Engineer: This site mixes charged side chains with aromatic and aliphatic ones, so a binder has to cover greasy surface without stranding polar groups away from water. The target is an Immunity protein 63 domain-containing protein from Rhizobium leguminosarum, and the binder is a nanobody.

Target: MQFQGDGMATPYVDLRDNDEIYYVVEERGVELERVKCSSIDDVLYFLFSDITHDMASSHAATHGKPGTEFRRLMFQEQLRLLELASKEWRLKRELEIEEVLRKAPYNDGIT

Starting nanobody: EVQLVESGGGVVQPGGSLRLSCAASGSRFRKLFLYWYRQAAGIERELIATIDSVGGTNYVDSVKGRFTISRDNSENTMYLQMNSLRAEDTGLYYCAAINLGGPRAGQYWGQGTLVTVSS

This is the structural model for those sequences.
Amino acid sequence: MQFQGDGMATPYVDLRDNDEIYYVVEERGVELERVKCSSIDDVLYFLFSDITHDMASSHAATHGKPGTEFRRLMFQEQLRLLELASKEWRLKRELEIEEVLRKAPYNDGIT
Amino acid sequence: EVQLVESGGGVVQPGGSLRLSCAASGSRFRKLFLYWYRQAAGIERELIATIDSVGGTNYVDSVKGRFTISRDNSENTMYLQMNSLRAEDTGLYYCAAINLGGPRAGQYWGQGTLVTVSS
């Protein structure tokens, strides 16, 4: 879902004449990402993941607890939001989160 | 591909101050979760400070009150202000970033900047 951007890192979809689909991120007039997607579902997943990331970040900022790392609340809320749209997207995101956490475990021990 | 470049390291006396910078490129900086780690000789890399995408900060006890992490999204740069430095703060300081979503999700590291605290 693309918002009307001001050029500040707003993702959008680029559908080419040859039916190629790209997820594109642009910031301050500079293209940061251009990723070919294999389907409309893939690009929608990226767009919804981006939107729910922002929604989940806002949720975590207002519901944070001492001793609980920000990402715990954020991931929980993002998964909840994605599930409302698609159980398949939620499962896909769970696997991505597991990989992120394998490389960067939660830091509950710092405040 | 996210790139992180640290700077600002150097030699300083105990009690002194340094400000480290981490310039980031290749990603939407405002969405990054940013971290400072340090590594002393013969010791595993230690997380010392975090700053999340909405500006919330956390510190390990050993630096709390002396170090301040901050970010400037308009300059795509994170900082670590280090005050009241001690000999045990000597080490290689790394910035790290986590991109939590999108095609370039993952963890990224800088090459490090050396801080030496000695008389």

Analyst: The structures and outcomes here are all model predictions, untested by experiment. Numbering runs sequentially along each chain and follows no antibody scheme.

Engineer: Say we put S27G into the binder's CDR1. Gain, loss, or no real change in binding?

Analyst: A predicted loss, so Ser27 stays. Serine and glycine alike only graze target Leu32, while over in CDR3, binder Ile98 loses contact with target Ala104. Glycine may loosen the loop, but the local contacts don't explain the result.

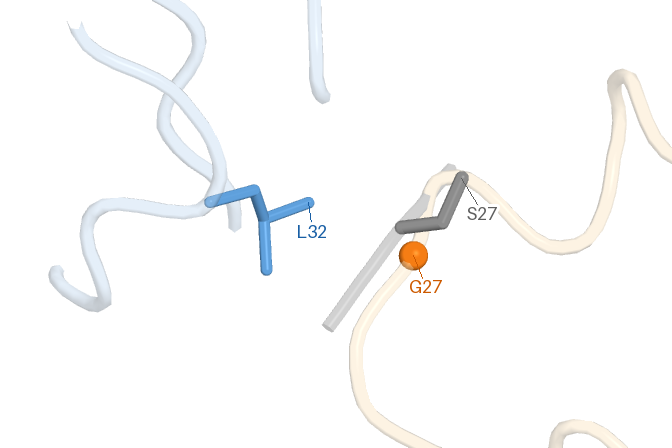
S27G beside target Leu32, with the old side chain gray, the new one orange and target residues blue. The close-ups each come from a single predicted structure, whose polar contacts are dashed; the discussion ignores those that don't recur across predictions.

Engineer: Does K31N, also in CDR1, weaken or strengthen binding?

Analyst: It is predicted to weaken it. Binder Lys31 forms salt bridges with target Asp50 and Asp54, hydrogen-bonds to the Asp50 backbone and lies against His53 on the same helix. Asparagine, shorter and uncharged, hardly reaches that helix. The lost charge pairing is the likely cost, and lysine stays.

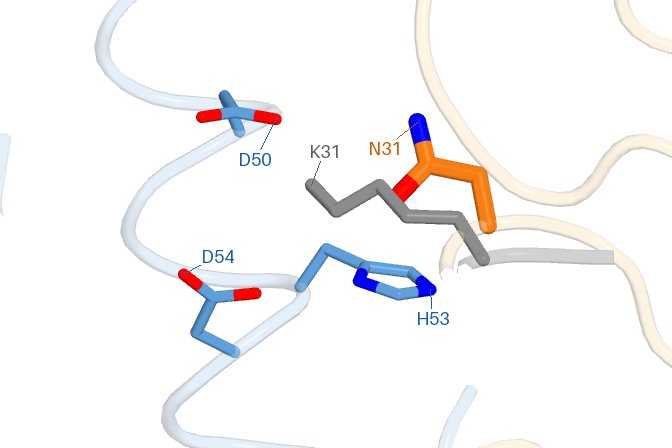
K31N with target Asp50, His53 and Asp54.

Engineer: How does V54S/Y59I, in CDR2, affect the bound state?

Analyst: The modelled bound state is destabilised, and the pair is dropped. Binder Val54 rests on target Phe70, which serine only skims. Binder Tyr59 has a backbone hydrogen bond to target Thr111 that isoleucine lacks, and binder Lys64 lets go of Thr111 too. A new bond from binder Tyr35 to target Arg71 apparently doesn't compensate. Either swap could be responsible.

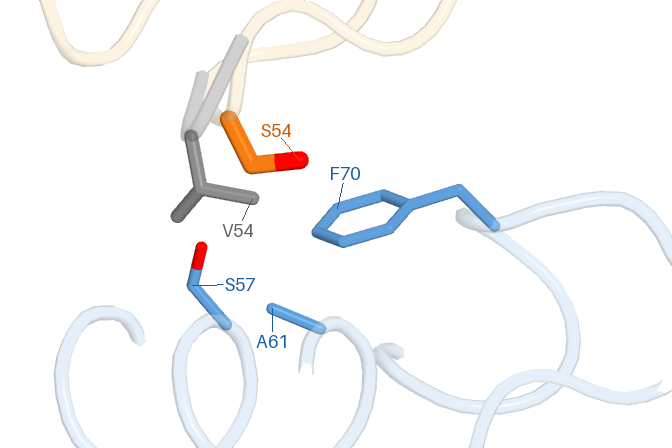
V54S with target Ser57, Ala61 and Phe70.

Engineer: Does D52N leave the target bound more firmly than the working design does?

Analyst: Yes, more firmly by prediction, and it joins the working design. This CDR2 residue sits against target Phe70 before and after. A neutral amide is plausibly easier to bury beside an aromatic ring than a carboxylate. Elsewhere, the backbone of binder Ser74 gains a hydrogen bond to target Arg28, which may also contribute.

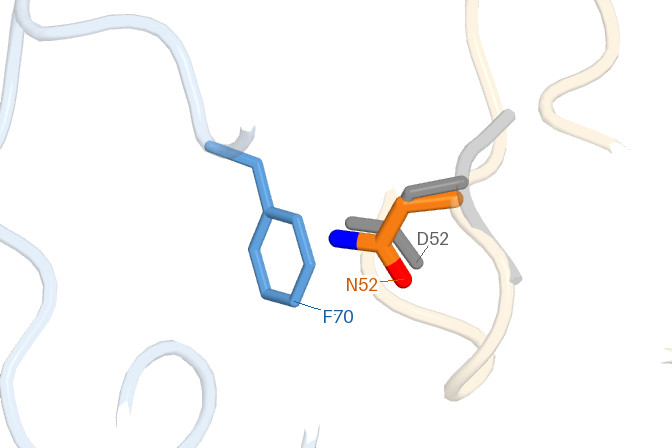
D52N beside target Phe70.

Engineer: Can you tell me whether T50I/G101H improves or worsens binding?

Analyst: Neither; the prediction looks neutral. In CDR2, Ile50 keeps threonine's contact with target Ile110 and adds target Asn107. In CDR3, Gly101 merely brushes target Arg93, whereas histidine meets target Ser49 and Asp50 and bonds to the latter's backbone. The added contacts bring no clear net benefit, so neither swap is kept.

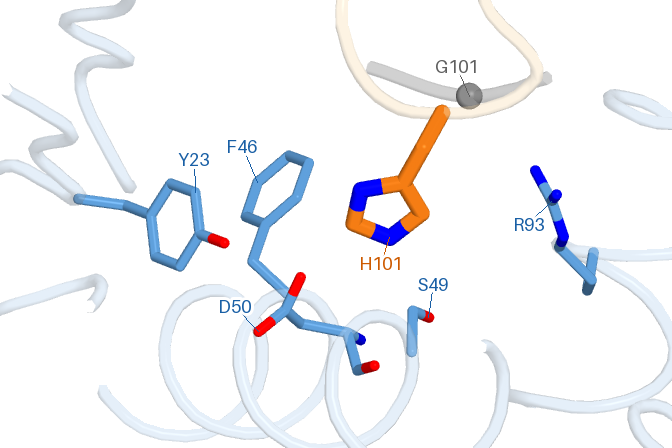
G101H with target Ser49, Asp50 and Arg93.

Engineer: Suppose the next round brings F33W/Y35T into CDR1. Gain, loss, or no real change?

Analyst: A computed loss, so both are discarded. Binder Phe33 nestles against target Phe70, Arg71 and Met74; tryptophan trades the methionine for target Glu69. Binder Tyr35 lightly touches target Glu69, Arg71 and Asn107, while threonine finds no lasting partner. The larger ring may fit this patch poorly, but the swaps aren't separated.

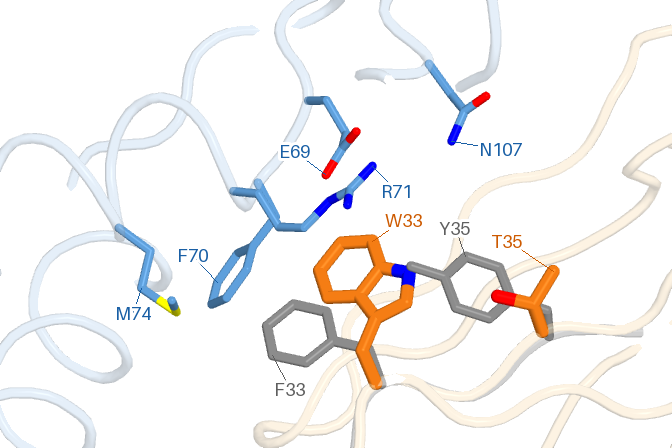
F33W/Y35T with target Glu69, Phe70, Arg71, Met74 and Asn107.

Engineer: Does I98V/P103S, in CDR3, weaken or strengthen binding?

Analyst: It strengthens predicted binding, and both swaps carry forward. Binder Val98 contacts target Ala104 as isoleucine does. Binder Pro103 leans on target Val35, whereas serine settles against Glu33 on that strand, hydrogen-bonding through both backbone and side chain. Proline has neither a backbone NH nor a hydroxyl to offer, which suggests a reason, though valine may share the credit.

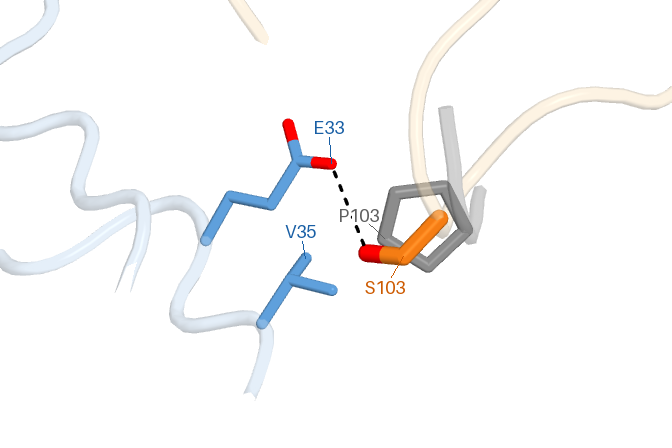
P103S with target Glu33 and Val35.

Engineer: How would you characterise the impact of K31L on the bound state?

Analyst: It is destabilised in the model, so Lys31 remains. Leucine gives up the salt bridges to target Asp50 and Asp54 and only glances off that helix. Binder Arg104 also loses its bond to the backbone of target Leu32. With both a polar and a greasy replacement faring worse, lysine's charge looks important.

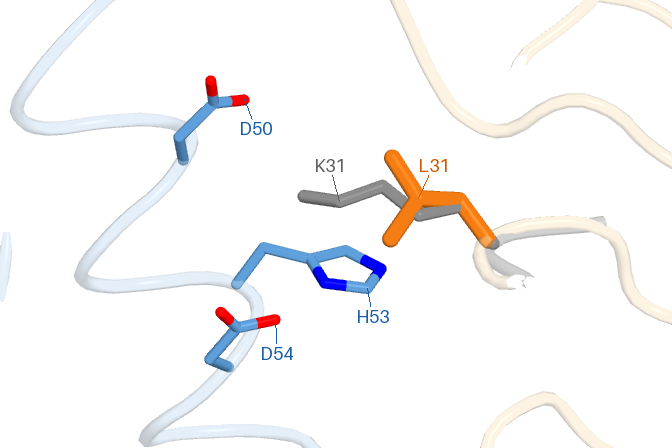
K31L with target Asp50, His53 and Asp54.

Engineer: Is the target held more firmly with G102S in CDR3?

Analyst: No, it is expected to be held about as firmly, and the working design keeps glycine. Gly102 scarcely meets target Glu33 and Phe46. Serine presses against Phe46 and hydrogen-bonds to target Glu96, but binder Ser103 loses its backbone bond to Glu33. The gain and loss may cancel.

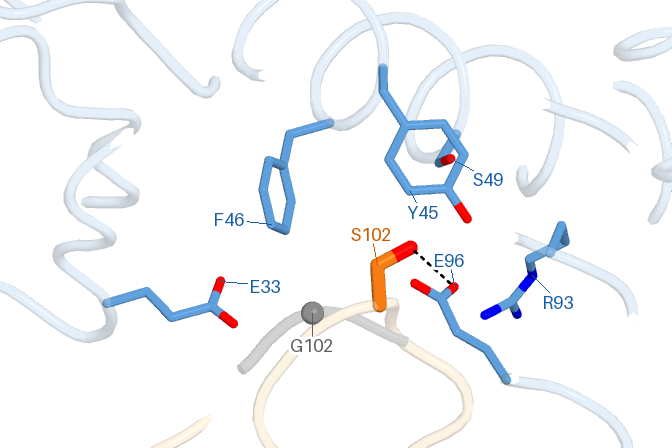
G102S with target Glu33, Phe46 and Glu96.

Engineer: Does G26M, in CDR1, improve or worsen binding?

Analyst: It worsens predicted binding sharply and is dropped. Binder Gly26 sits at the fringe of target Leu32, and methionine finds no stable contact. Binder Ser27 now lies against Leu32, while binder Ser74 loses its bond to target Arg28. Those changes seem small for such a loss, so perhaps the loop needs glycine's backbone freedom.

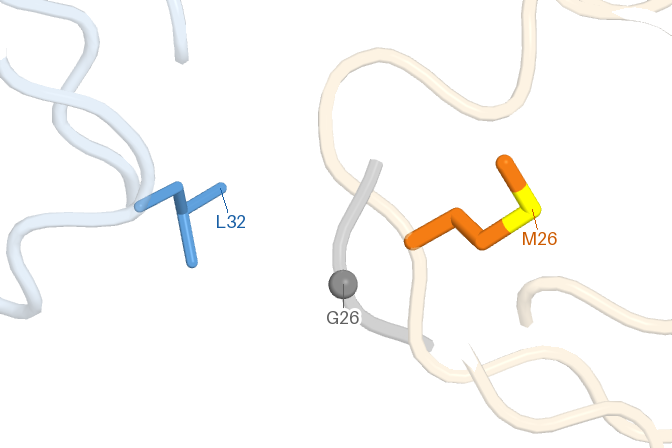
G26M near target Leu32.

Engineer: Say we introduce R28N/Q107Y. Gain, loss, or no real change?

Analyst: A large predicted loss, and neither is kept. In CDR1, binder Arg28 forms a salt bridge with target Asp50, bonds to the backbone of target Ala9 and lies along target Pro11 and Val25. Asparagine retains only Val25. In CDR3, Tyr107 adds target Lys103 to glutamine's contact with target Ala104. Binder Ser53 gains a bond to target Ser57, but binder Thr50 and Val60 leave target Ile110. Losing arginine is a plausible cause, though it isn't isolated.

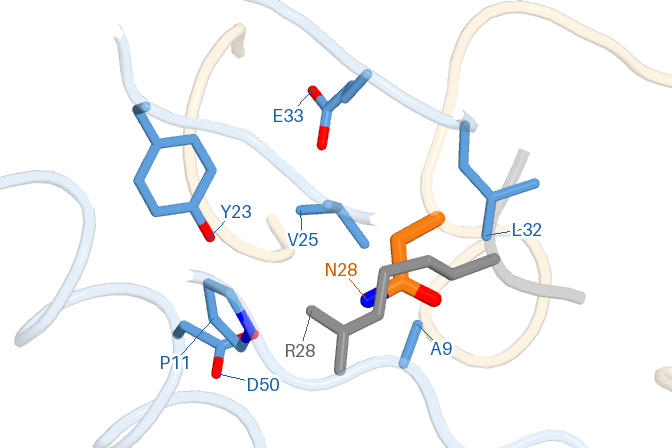
R28N with target Ala9, Pro11, Val25 and Asp50.

Engineer: Does S103W weaken or strengthen binding?

Analyst: It weakens it in the model, so serine stays. Tryptophan reaches target Val35, as proline does, but forfeits serine's hydrogen bonds to target Glu33. Taken together, the variants suggest that pairing with this acid is worth more than covering the nearby valine.

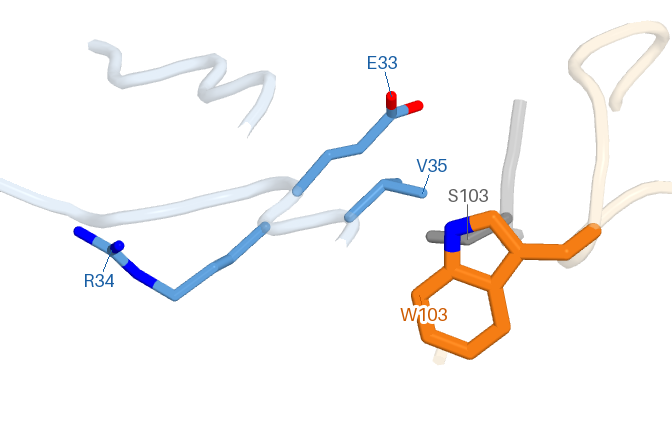
S103W with target Glu33, Arg34 and Val35.

Engineer: What does G26I/R104M do to the bound state?

Analyst: It is predicted to destabilise it, leaving the working design unchanged. Binder Ile26 has no lasting target contact. Binder Met104 rests on target Glu33 but lacks arginine's bond to the backbone of target Leu32. Binder Ser27 gains contact with both of those residues. Meanwhile binder Thr50 leaves target Ile110, and binder Ser74 and Ser103 lose their backbone bonds to the target. The cost can't be assigned to one swap.

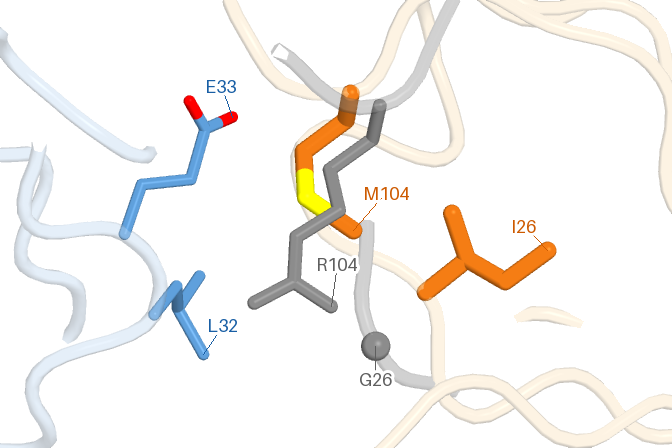
G26I/R104M with target Leu32 and Glu33.

Engineer: Does L100T/G102S leave the target bound more firmly than the working design does?

Analyst: Yes, more firmly as modelled, and both are adopted. Binder Leu100 contacts target His53, Arg71, Met74 and Phe75. Threonine keeps Phe75 and a backbone bond to target Arg93, and now hydrogen-bonds to His53. Where glycine makes little contact, binder Ser102 bonds to target Tyr45, Ser49 and Glu96 and sits against Tyr45 and Phe46.

Elsewhere, binder Val54 gains target Ala61, binder Arg28 loses target Pro11, and binder Lys31 keeps only its salt bridges. Since G102S alone is neutral, L100T appears to matter, either by itself or by letting serine settle among its polar partners.

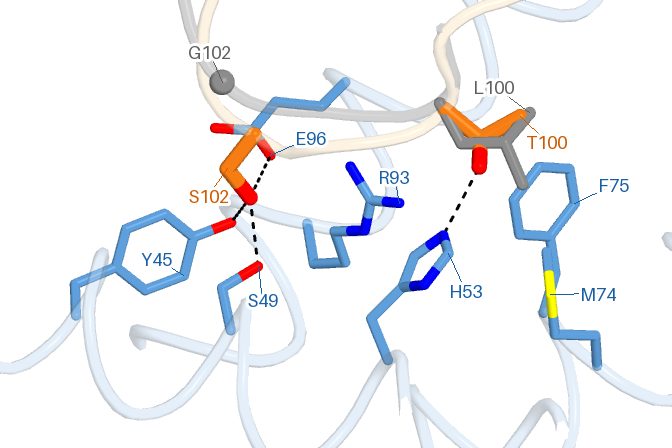
L100T/G102S with target Tyr45, Ser49, His53, Phe75, Arg93 and Glu96.

Engineer: Can you tell me whether G26F improves or worsens binding?

Analyst: It worsens computed binding, so glycine stays. Phenylalanine loses glycine's faint touch on target Leu32 and finds no steady partner. Other contacts appear: binder Ser27 with Leu32, binder Lys31 with target His53, and a salt bridge from binder Arg104 to target Glu33. They don't explain a loss, but a loop that needs a small or flexible residue here would fit all three replacements.

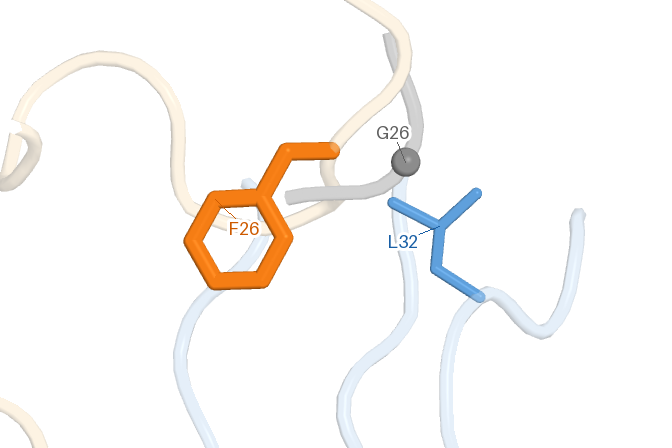
G26F near target Leu32.

Engineer: Say we build in R28L/Y59F. Gain, loss, or no real change?

Analyst: A predicted loss, and the pair is set aside. Binder Leu28 lies against target Ala9, Val25, Glu27 and Leu32, but lacks arginine's salt bridge to target Asp50 and its bond to the Ala9 backbone. Binder position 59 only skirts target Ile110 and Thr111 with either ring. That points toward arginine's polar contacts, without proving it.

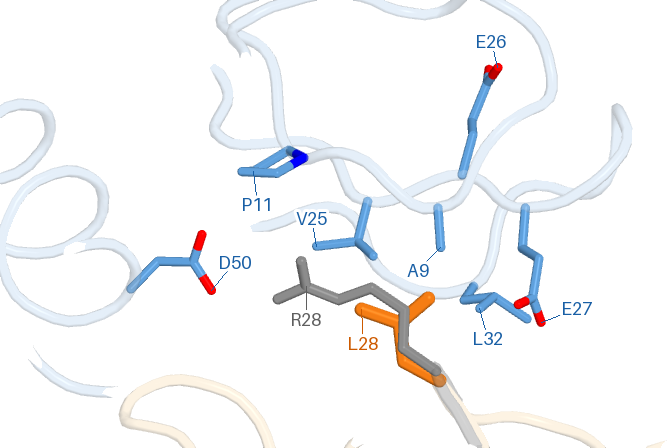
R28L with target Ala9, Val25, Glu27, Leu32 and Asp50.

Engineer: Which design comes out best overall?

Analyst: The one carrying D52N/I98V/L100T/G102S/P103S. It is predicted to bind far better than the start, with a confidently modelled interface.

Final nanobody: EVQLVESGGGVVQPGGSLRLSCAASGSRFRKLFLYWYRQAAGIERELIATINSVGGTNYVDSVKGRFTISRDNSENTMYLQMNSLRAEDTGLYYCAAVNTGSSRAGQYWGQGTLVTVSS

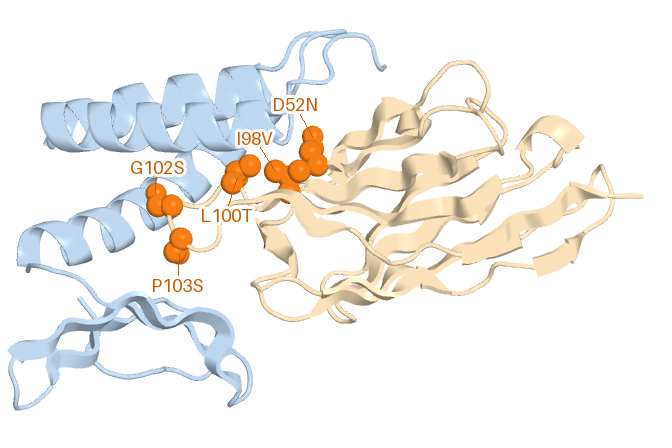
The final complex, with the target pale blue, the binder pale orange and side chains that differ from the start as orange spheres.

Engineer: So what does this target want from a binder?

Analyst: The predictions favor positive charge in CDR1, where binder Arg28, Arg30 and Lys31 face target Asp50 and Asp54. Around target Phe70 they favor uncharged residues: binder Phe33, Asn52 and Val54. Binder Leu47, Thr50, Asn58 and Val60 cover target Ile110, and binder Val98 meets target Ala104.

In CDR3 they favor small hydroxyl side chains in combination: Thr100 for target His53, Ser102 for target Tyr45, Ser49 and Glu96, and Ser103 for target Glu33. Next to them, binder Arg104 bonds to the backbone of target Leu32.

They argue against bulk at binder positions 26 and 103, glycine at 27, and removing the charge at 31 or, less certainly, 28. Extra contact alone is a poor guide to predicted binding here, especially when it costs a salt bridge or hydrogen bond.